# Editing a minibinder against a Deinococcus HEAT repeat protein

A loop glutamine, flanked by two histidines, met both helices of a 63-residue minibinder. It belonged to the target, a HEAT repeat domain-containing protein from Deinococcus.

Target sequence: MSEAVRAQLDAINWRLYETAYGSAEAVPDQLFDLLTGSSEVQLAAAHQLWCALCHQHAYLSSAAAAALPFLLRAIQGPEAAVREAVLNILSGFAYHSVPPRTGEQPSWVTEIRRVLLQCQSEFEIIAQQETGESQEWASQILEELNTTSRYRSLF

Starting binder: KERIIRMFIRSSRYAAQHVDTEEDFEEYMEVTRIALKKYKEEDGFTDEEAAELEKIAKSLIEN

A model of the two together, with the target as the first chain:
């Protein structure tokens, strides 16, 4: 399990991506800890990723596109607190994935939205079966995925 | 707009839990203002609505 995760992370050239802090070179170790660590290690990694990839949901870093498959795997894990923390991150991705009315968005943002839409049924299950913040974040993701444009004109 | 307000409040509560120092507070407020600028530019928020949300974000630290 851990060997497979490391190999998958090493297959990505993280130098091609950026975070809120510049280089994405720290992201693969954070994702490794998120997927393989103890609960405490997983939660610390989730917070680091939240800071690096969406930072208070204020923006979206290009490393998010490469990290997304690993984050989606993390929500399948047994720790509810970890799932909640990762859903927080993914809700930021979903919000920023909504197309702007007046402009293009980068192809890597469009790819993030495409992948999230492919997982829509999983978020629906979480919103129906979970409680608390996990339910709220999953519901937020679904609302963002059901939004076709950020600004609705009166036309 | 309501969905964005709900997300903002929930995200701010999570972020506020990690504000321990004055430097953390300054970063929290700076990043908050970045988010609110996007809401005004892309999501149809007025200056008054953004100012109200900034006040709410600040109050989460002062509780």
């Amino acid at each position: 399990m851990s060997e497979a995760v490391r190999a998958q992370l090493d297959a990505i050239n993280w130098r091609l991506y950026e975070t809120a802090y510049g280089s994405a070179e720290a992201v693969p170790d954070q994702l490794f800890d998120l997927l393989t660590g103890s609960s405490e290690v997983q939660l610390a990694a989730a917070h680091q990723l939240w800071c690096a990839l969406c930072h208070q949901h204020a923006y979206l870093s290009s490393a998010a596109a490469a990290a997304l498959p690993f984050l989606l795997r993390a929500i399948q894990g047994p720790e509810a607190a970890v799932r909640e923390a990762v859903l927080n991150i993914l809700s930021g991705f979903a919000y920023h994935s909504v197309p702007p009315r007046t402009g293009e968005q980068p192809s890597w943002v469009t790819e993030i939205r495409r992948v999230l839409l492919q997982c829509q049924s999983e978020f629906e299950i979480i919103a129906q079966q979970e409680t608390g913040e996990s339910q709220e974040w999953a519901s937020q993701i679904l609302e963002e995925l059901n939004t076709t444009s950020r600004y609705r004109s009166l036309f | 707009k309501e969905r964005i307000i709900r997300m903002f409040i929930r995200s701010s509560r999570y972020a506020a839990q990690h504000v321990d120092t004055e430097e953390d507070f300054e970063e929290y407020m700076e990043v908050t203002r970045i988010a609110l600028k996007k809401y005004k530019e892309e999501d149809g928020f007025t200056d008054e609505e953004a100012a109200e949300l900034e006040k709410i974000a600040k109050s989460l630290i002062e509780n």

Every structure and binding outcome here was computed rather than measured. Each mutant was made from, and compared with, the best design so far, called the incumbent. Edited residues are the binder's, and their contact partners are the target's.

## 1. H18F

H18F replaced a first-helix histidine that rested against target His47. Its predicted effect was neither stronger nor weaker binding, so the starting design stayed. Phenylalanine kept the contact, suggesting that either ring served.

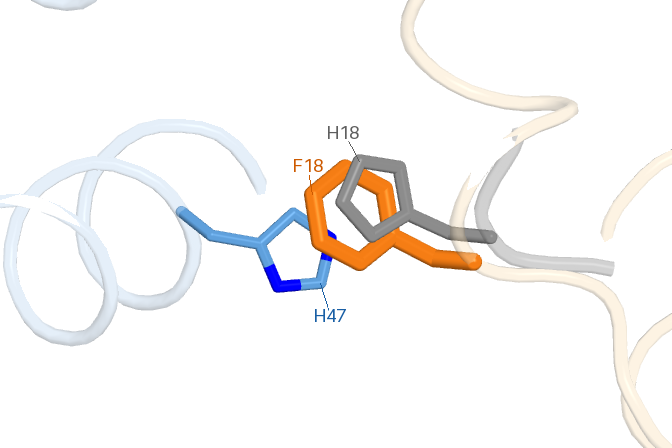
H18F beside target His47, with the old side chain gray, the new one orange and the target blue. Each close-up shows one of several predicted models, with close polar atoms joined by dashes; the text counts only contacts that most of the models share.

## 2. S11I, H18F, E42N

Ser11 had touched target His57 and hydrogen-bonded to the Gln56 backbone, His18 had met His47, and Glu42 had paired with Arg150. With these edits, binding was expected to be better, and all three entered the incumbent. Ile11 packed against Gln56, His57 and Trp137, plausibly burying more nonpolar surface. Phe18 kept His47, and Asn42 met Leu154. No edit could take sole credit.

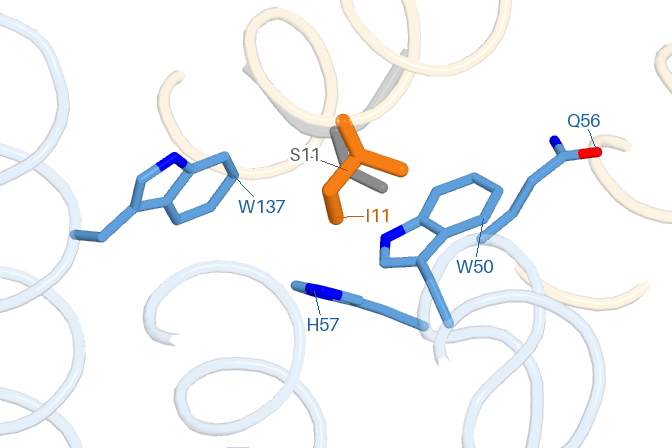
S11I among target Trp50, Gln56, His57 and Trp137.

## 3. Y14K, F18V, V31N

Tyr14 had lain against target His47 and Trp50, Phe18 against His47, and Val31 against His55 and Gln56. In the model, this mutant appeared worse at binding. Lys14 gained a salt bridge to Glu133, and Asn31 hydrogen-bonded to His55 and Gln56. These polar contacts may not have repaid the loss of two aromatic rings.

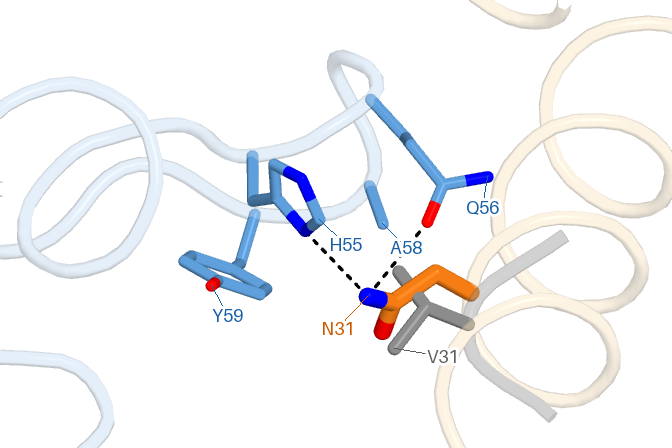
V31N beside target His55, Gln56, Ala58 and Tyr59.

## 4. V31A

V31A shortened the second-helix valine facing target His55 and Gln56. The predicted effect was stronger binding, and the edit was carried forward. Ala31 touched only Gln56, while binder Arg3 gained a salt bridge to target Glu143. A smaller side chain may have let the helices settle better around the loop.

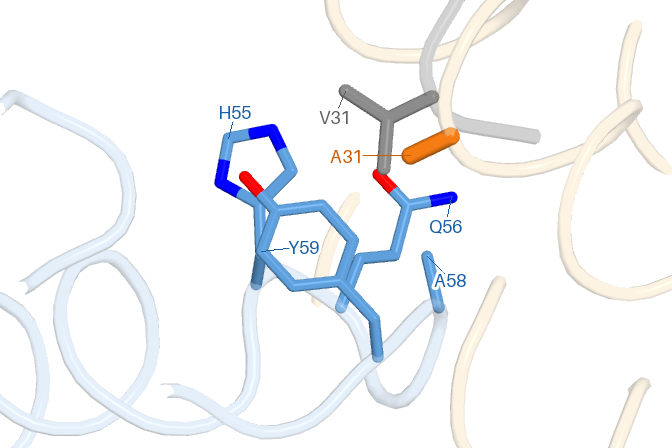
V31A beside target His55, Gln56, Ala58 and Tyr59.

## 5. R3K, F18W, A31E

Arg3 had paired with target Glu143 and Glu144, Phe18 had touched His47, and Ala31 had touched Gln56. With these edits, binding was expected to be far poorer. Lys3 held only Glu143, Trp18 stayed on His47, and Glu31 lay against His55, Gln56 and Ala58. Losing a salt bridge and crowding the loop with a charge were both plausible costs.

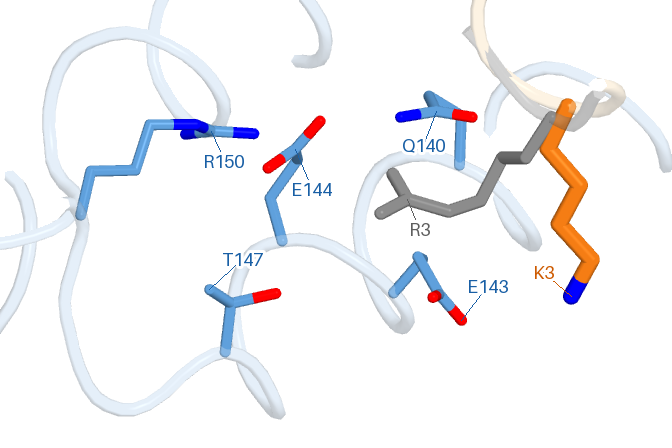
R3K near target Glu143, Glu144 and Arg150.

## 6. A31S, K38E, N42R

Ala31 had touched target Gln56, Lys38 had hydrogen-bonded to His96 and the backbones of Ala58 and Leu154, and Asn42 to the Arg152 backbone. The modelled mutant appeared far worse at binding. Although Ser31 bonded to His55, Glu38 lost the lysine's hydrogen bonds, and Arg42 brought positive charge near Arg150. Either of the last two changes could have hurt.

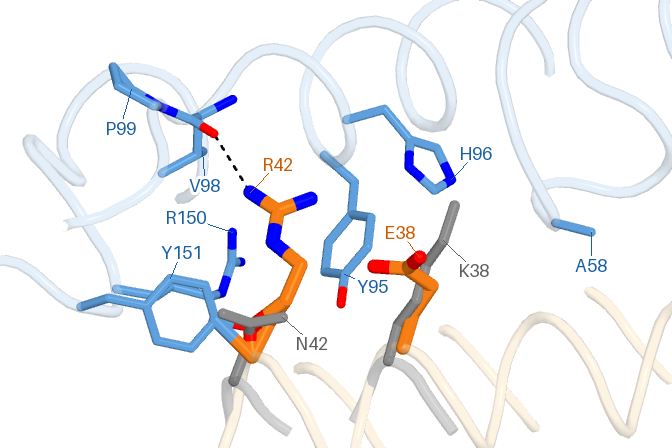
N42R and K38E near target Ala58, His96, Val98 and Arg150.

## 7. I4R, R10W, Y14L

Ile4 had grazed target Arg150, Arg10 had paired with Glu133 and Glu136, and Tyr14 had engaged His47 and Trp50. The computed effect of the edits was much weaker binding. Arg4 reached Tyr95, but Trp10 could form no salt bridges and Leu14 scarcely reached Trp50. Lost charge pairing and aromatic packing may both have contributed.

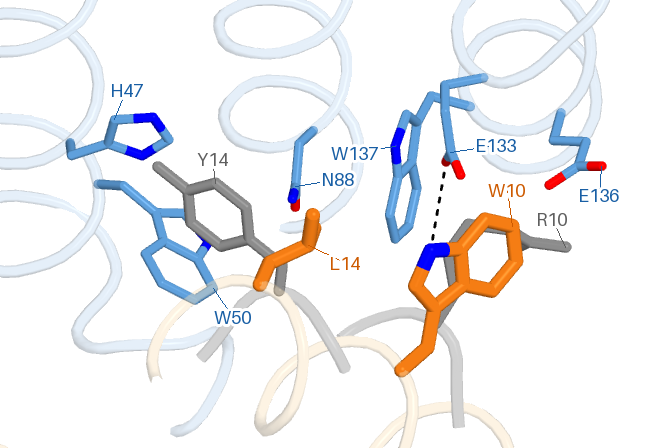
R10W and Y14L near target His47, Trp50, Glu133, Glu136 and Trp137.

## 8. F18Q, Y39I, D43F

Phe18 had rested on target His47 and Tyr39 on Tyr95, while Asp43 had bonded to Tyr95 and Arg150. With these edits, binding was predicted to be far poorer. The mutant could not be placed reliably, so its contacts were unknown. Removing the acid beside Arg150 was one possible cause.

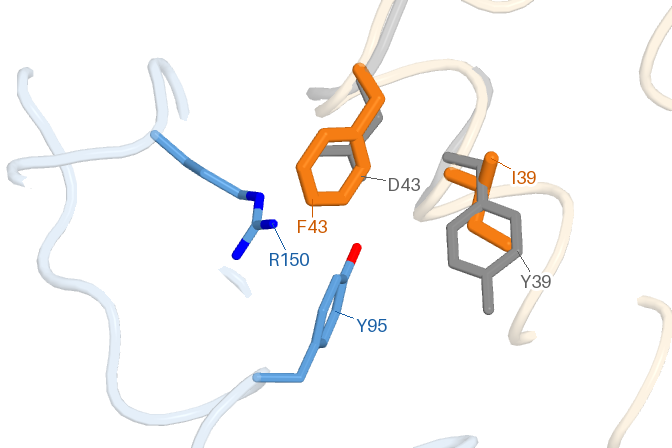
D43F and Y39I laid onto the incumbent's pose beside target Tyr95 and Arg150.

## 9. M7R, A15Y, N42E

Met7 had packed against target Tyr95 and Gln140, Ala15 against Trp50 and Gln56, and Asn42 against Arg150. In the model, the edits left the binder much worse at binding. Arg7 and Glu42 gained salt bridges to Glu144 and Arg150 respectively, yet binder Ile11 lost touch with Gln56. Extra bulk at positions 7 and 15 may have unsettled the first helix.

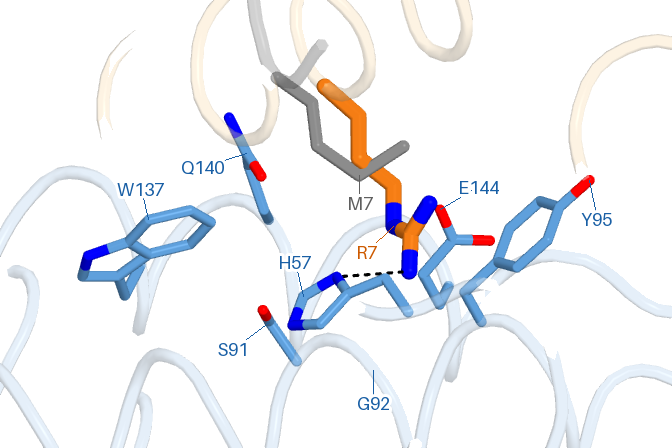
M7R among target His57, Tyr95, Gln140 and Glu144.

## 10. E41L

E41L replaced a glutamate that only brushed target Arg152. The predicted effect was weaker binding. Leu41 packed against Arg152, but binder Arg3 lost its salt bridge to Glu144. The acid may have offered a longer-range attraction that the packing did not replace.

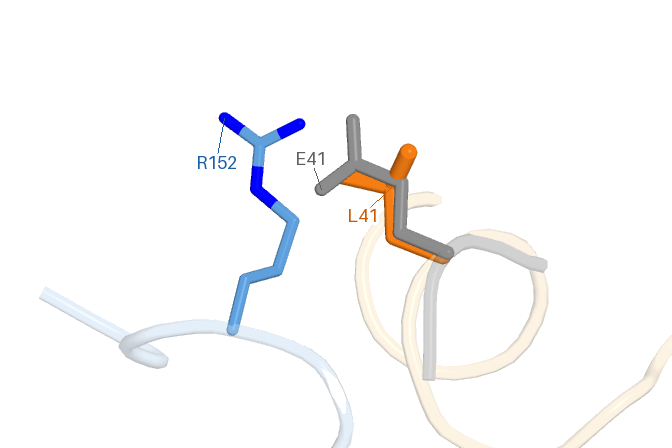
E41L beside target Arg152.

## 11. I11M

I11M changed the residue nestled among target Gln56, His57 and Trp137. With methionine there, binding was expected to be poorer. Met11 kept those partners and added Trp50, but binder Tyr28 lost its backbone hydrogen bond to Gln56. The longer, more flexible chain perhaps fitted less well than branched isoleucine.

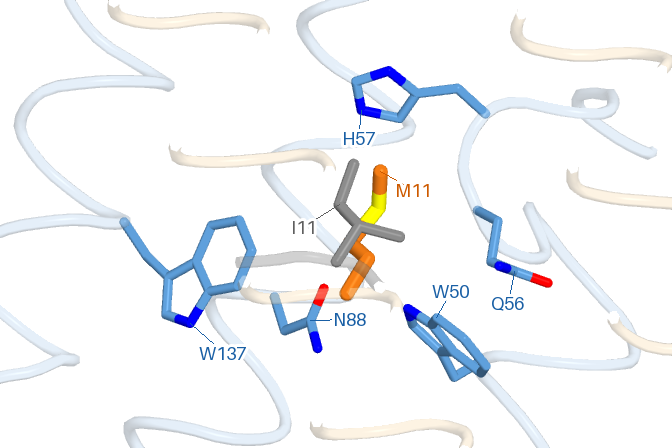
I11M among target Trp50, Gln56, His57 and Trp137.

## 12. N42E

N42E restored the starting residue where asparagine had touched target Arg150 and bonded to the Arg152 backbone. The modelled mutant appeared worse at binding. Glu42 paired with Arg150, but binder Arg3 and Arg10 lost salt bridges to Glu143 and Glu133 respectively. The local gain seemed to cost fit elsewhere.

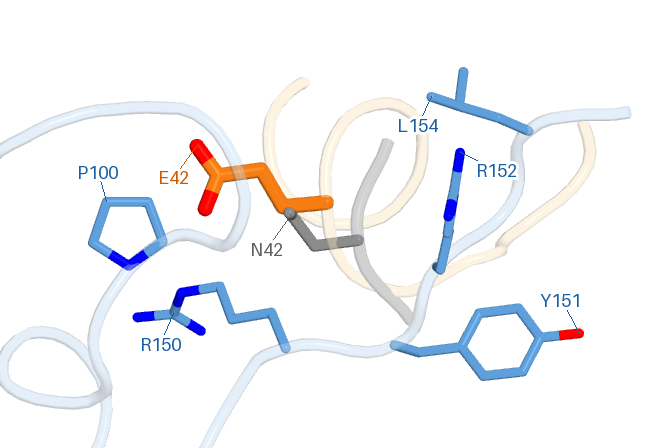
N42E near target Arg150, Tyr151, Arg152 and Leu154.

## 13. R3L, Y14G, Y39F

Arg3 had held target Glu143 and Glu144, Tyr14 had met His47 and Trp50, and Tyr39 had met Tyr95. The expected effect of the edits was far weaker binding. No dependable bound structure emerged. The missing charge, the missing ring at position 14 and glycine's tendency to loosen helices were all possible reasons.

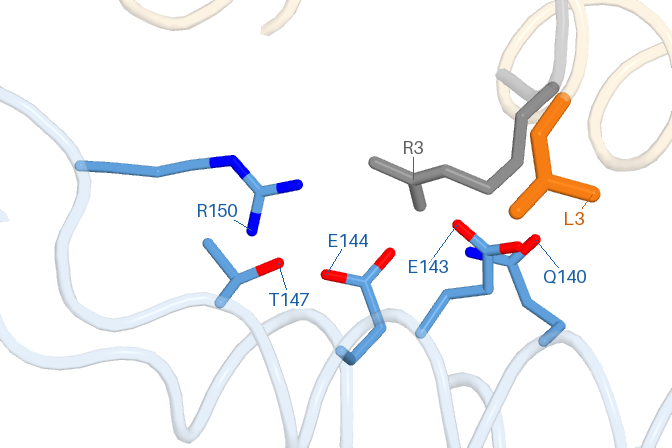
R3L laid onto the incumbent's pose near target Glu143, Glu144 and Arg150.

## 14. D43E

D43E lengthened an acid that hydrogen-bonded to target Tyr95 and paired with Arg150. With this edit, binding was predicted to be better, and the mutant became the incumbent. Glu43 kept both bonds and added packing against Tyr95, while binder Glu27 and Ile34 gained packing against target Tyr21 and Tyr59 respectively. The extra reach probably helped seat the second helix.

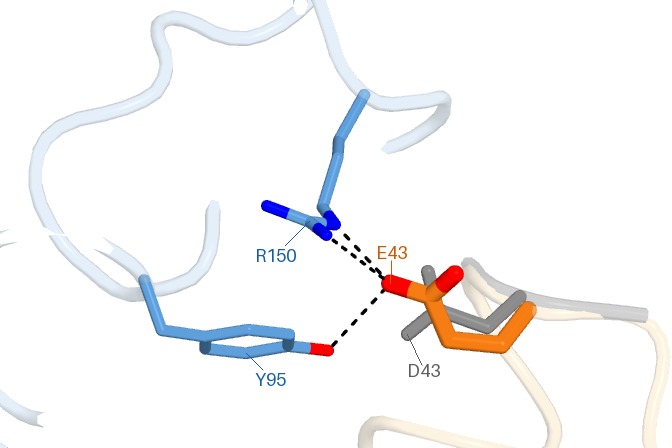
D43E beside target Tyr95 and Arg150.

## 15. A31V

A31V returned valine to where alanine had touched only target Gln56. In the model, it left the binder worse at binding. Val31 regained His55, but the packing against target Tyr21 and Tyr59 disappeared. As mutant 4 had suggested, bulk here seemed to hinder the helix's overall fit.

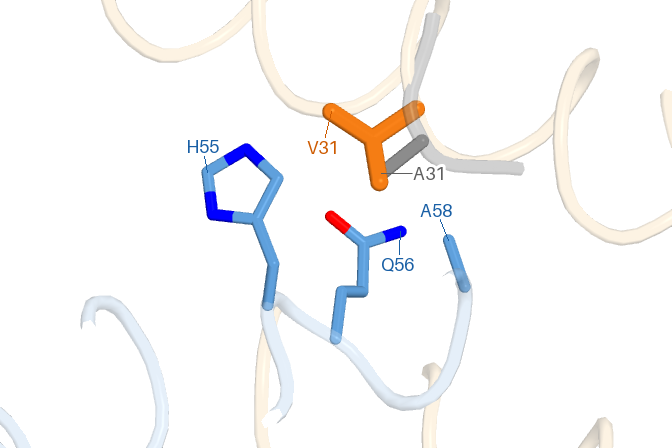
A31V beside target His55, Gln56 and Ala58.

## 16. F18K

F18K removed the ring lying against target His47. Its predicted effect was weaker binding. Lys18 still touched His47, and binder Tyr14 gained a hydrogen bond to it, so the contacts did not explain the decline. A flat ring may suit the histidine better than a flexible, charged chain.

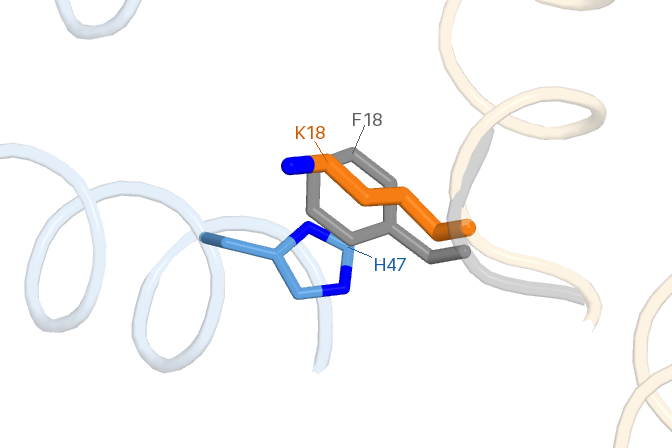
F18K beside target His47.

## 17. E41K

E41K reversed a charge that lay just within reach of target Tyr151 and Arg152. With lysine there, binding was expected to be poorer. Lys41 only grazed Arg152 and Ser153, and binder Asn42 lost its hydrogen bond to the Tyr151 backbone. Together with E41L, this suggested that negative charge helped near the arginine-bearing tail.

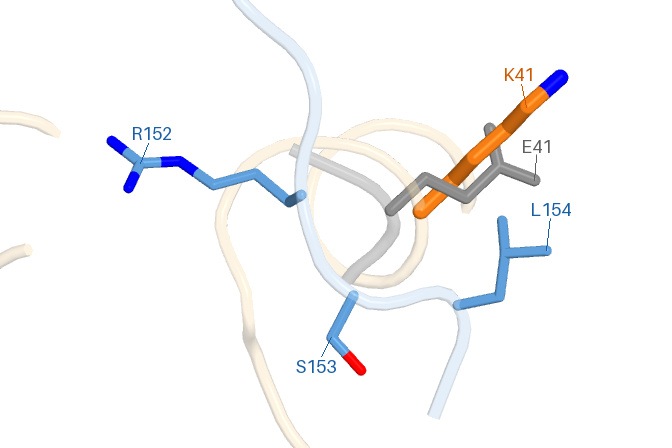
E41K near target Arg152, Ser153 and Leu154.

## The final design and what the predictions favored

Mutant 14 was the best overall. It carried S11I, H18F, V31A, E42N and D43E, and was predicted to bind far better than the starting design, with a confidently modelled interface.

Final binder: KERIIRMFIRISRYAAQFVDTEEDFEEYMEATRIALKKYKENEGFTDEEAAELEKIAKSLIEN

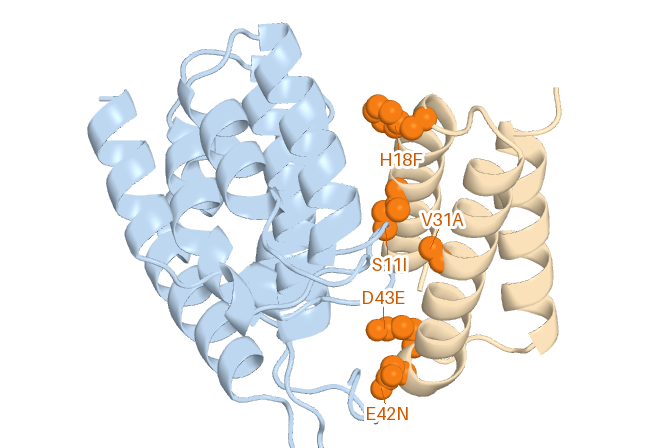
The final complex, with the target pale blue, the binder pale orange and side chains that differ from the start as orange spheres.

On the binder's first helix, the predictions favored arginines at positions 3 and 10 facing the target's glutamates, methionine at 7, an aromatic ring at 14 and alanine at 15, although these were changed only in combinations. Single edits supported isoleucine over methionine at 11, beside target Trp137, and a ring over lysine at 18, beside target His47.

On the second helix, they favored a small alanine at 31 against target Gln56, glutamate at 41, neutral asparagine at 42, and the longer acid, glutamate, at 43 against target Tyr95 and Arg150. Binder Lys38 and Tyr39 supplied hydrogen bonds and aromatic packing respectively, though neither was edited alone.

The predictions argued against crowding the target's Gln56 loop, placing more positive charge near its Arg150 and Arg152, and stripping the rings that faced its His47 and Trp50. An added local contact was often not enough when contacts elsewhere were lost.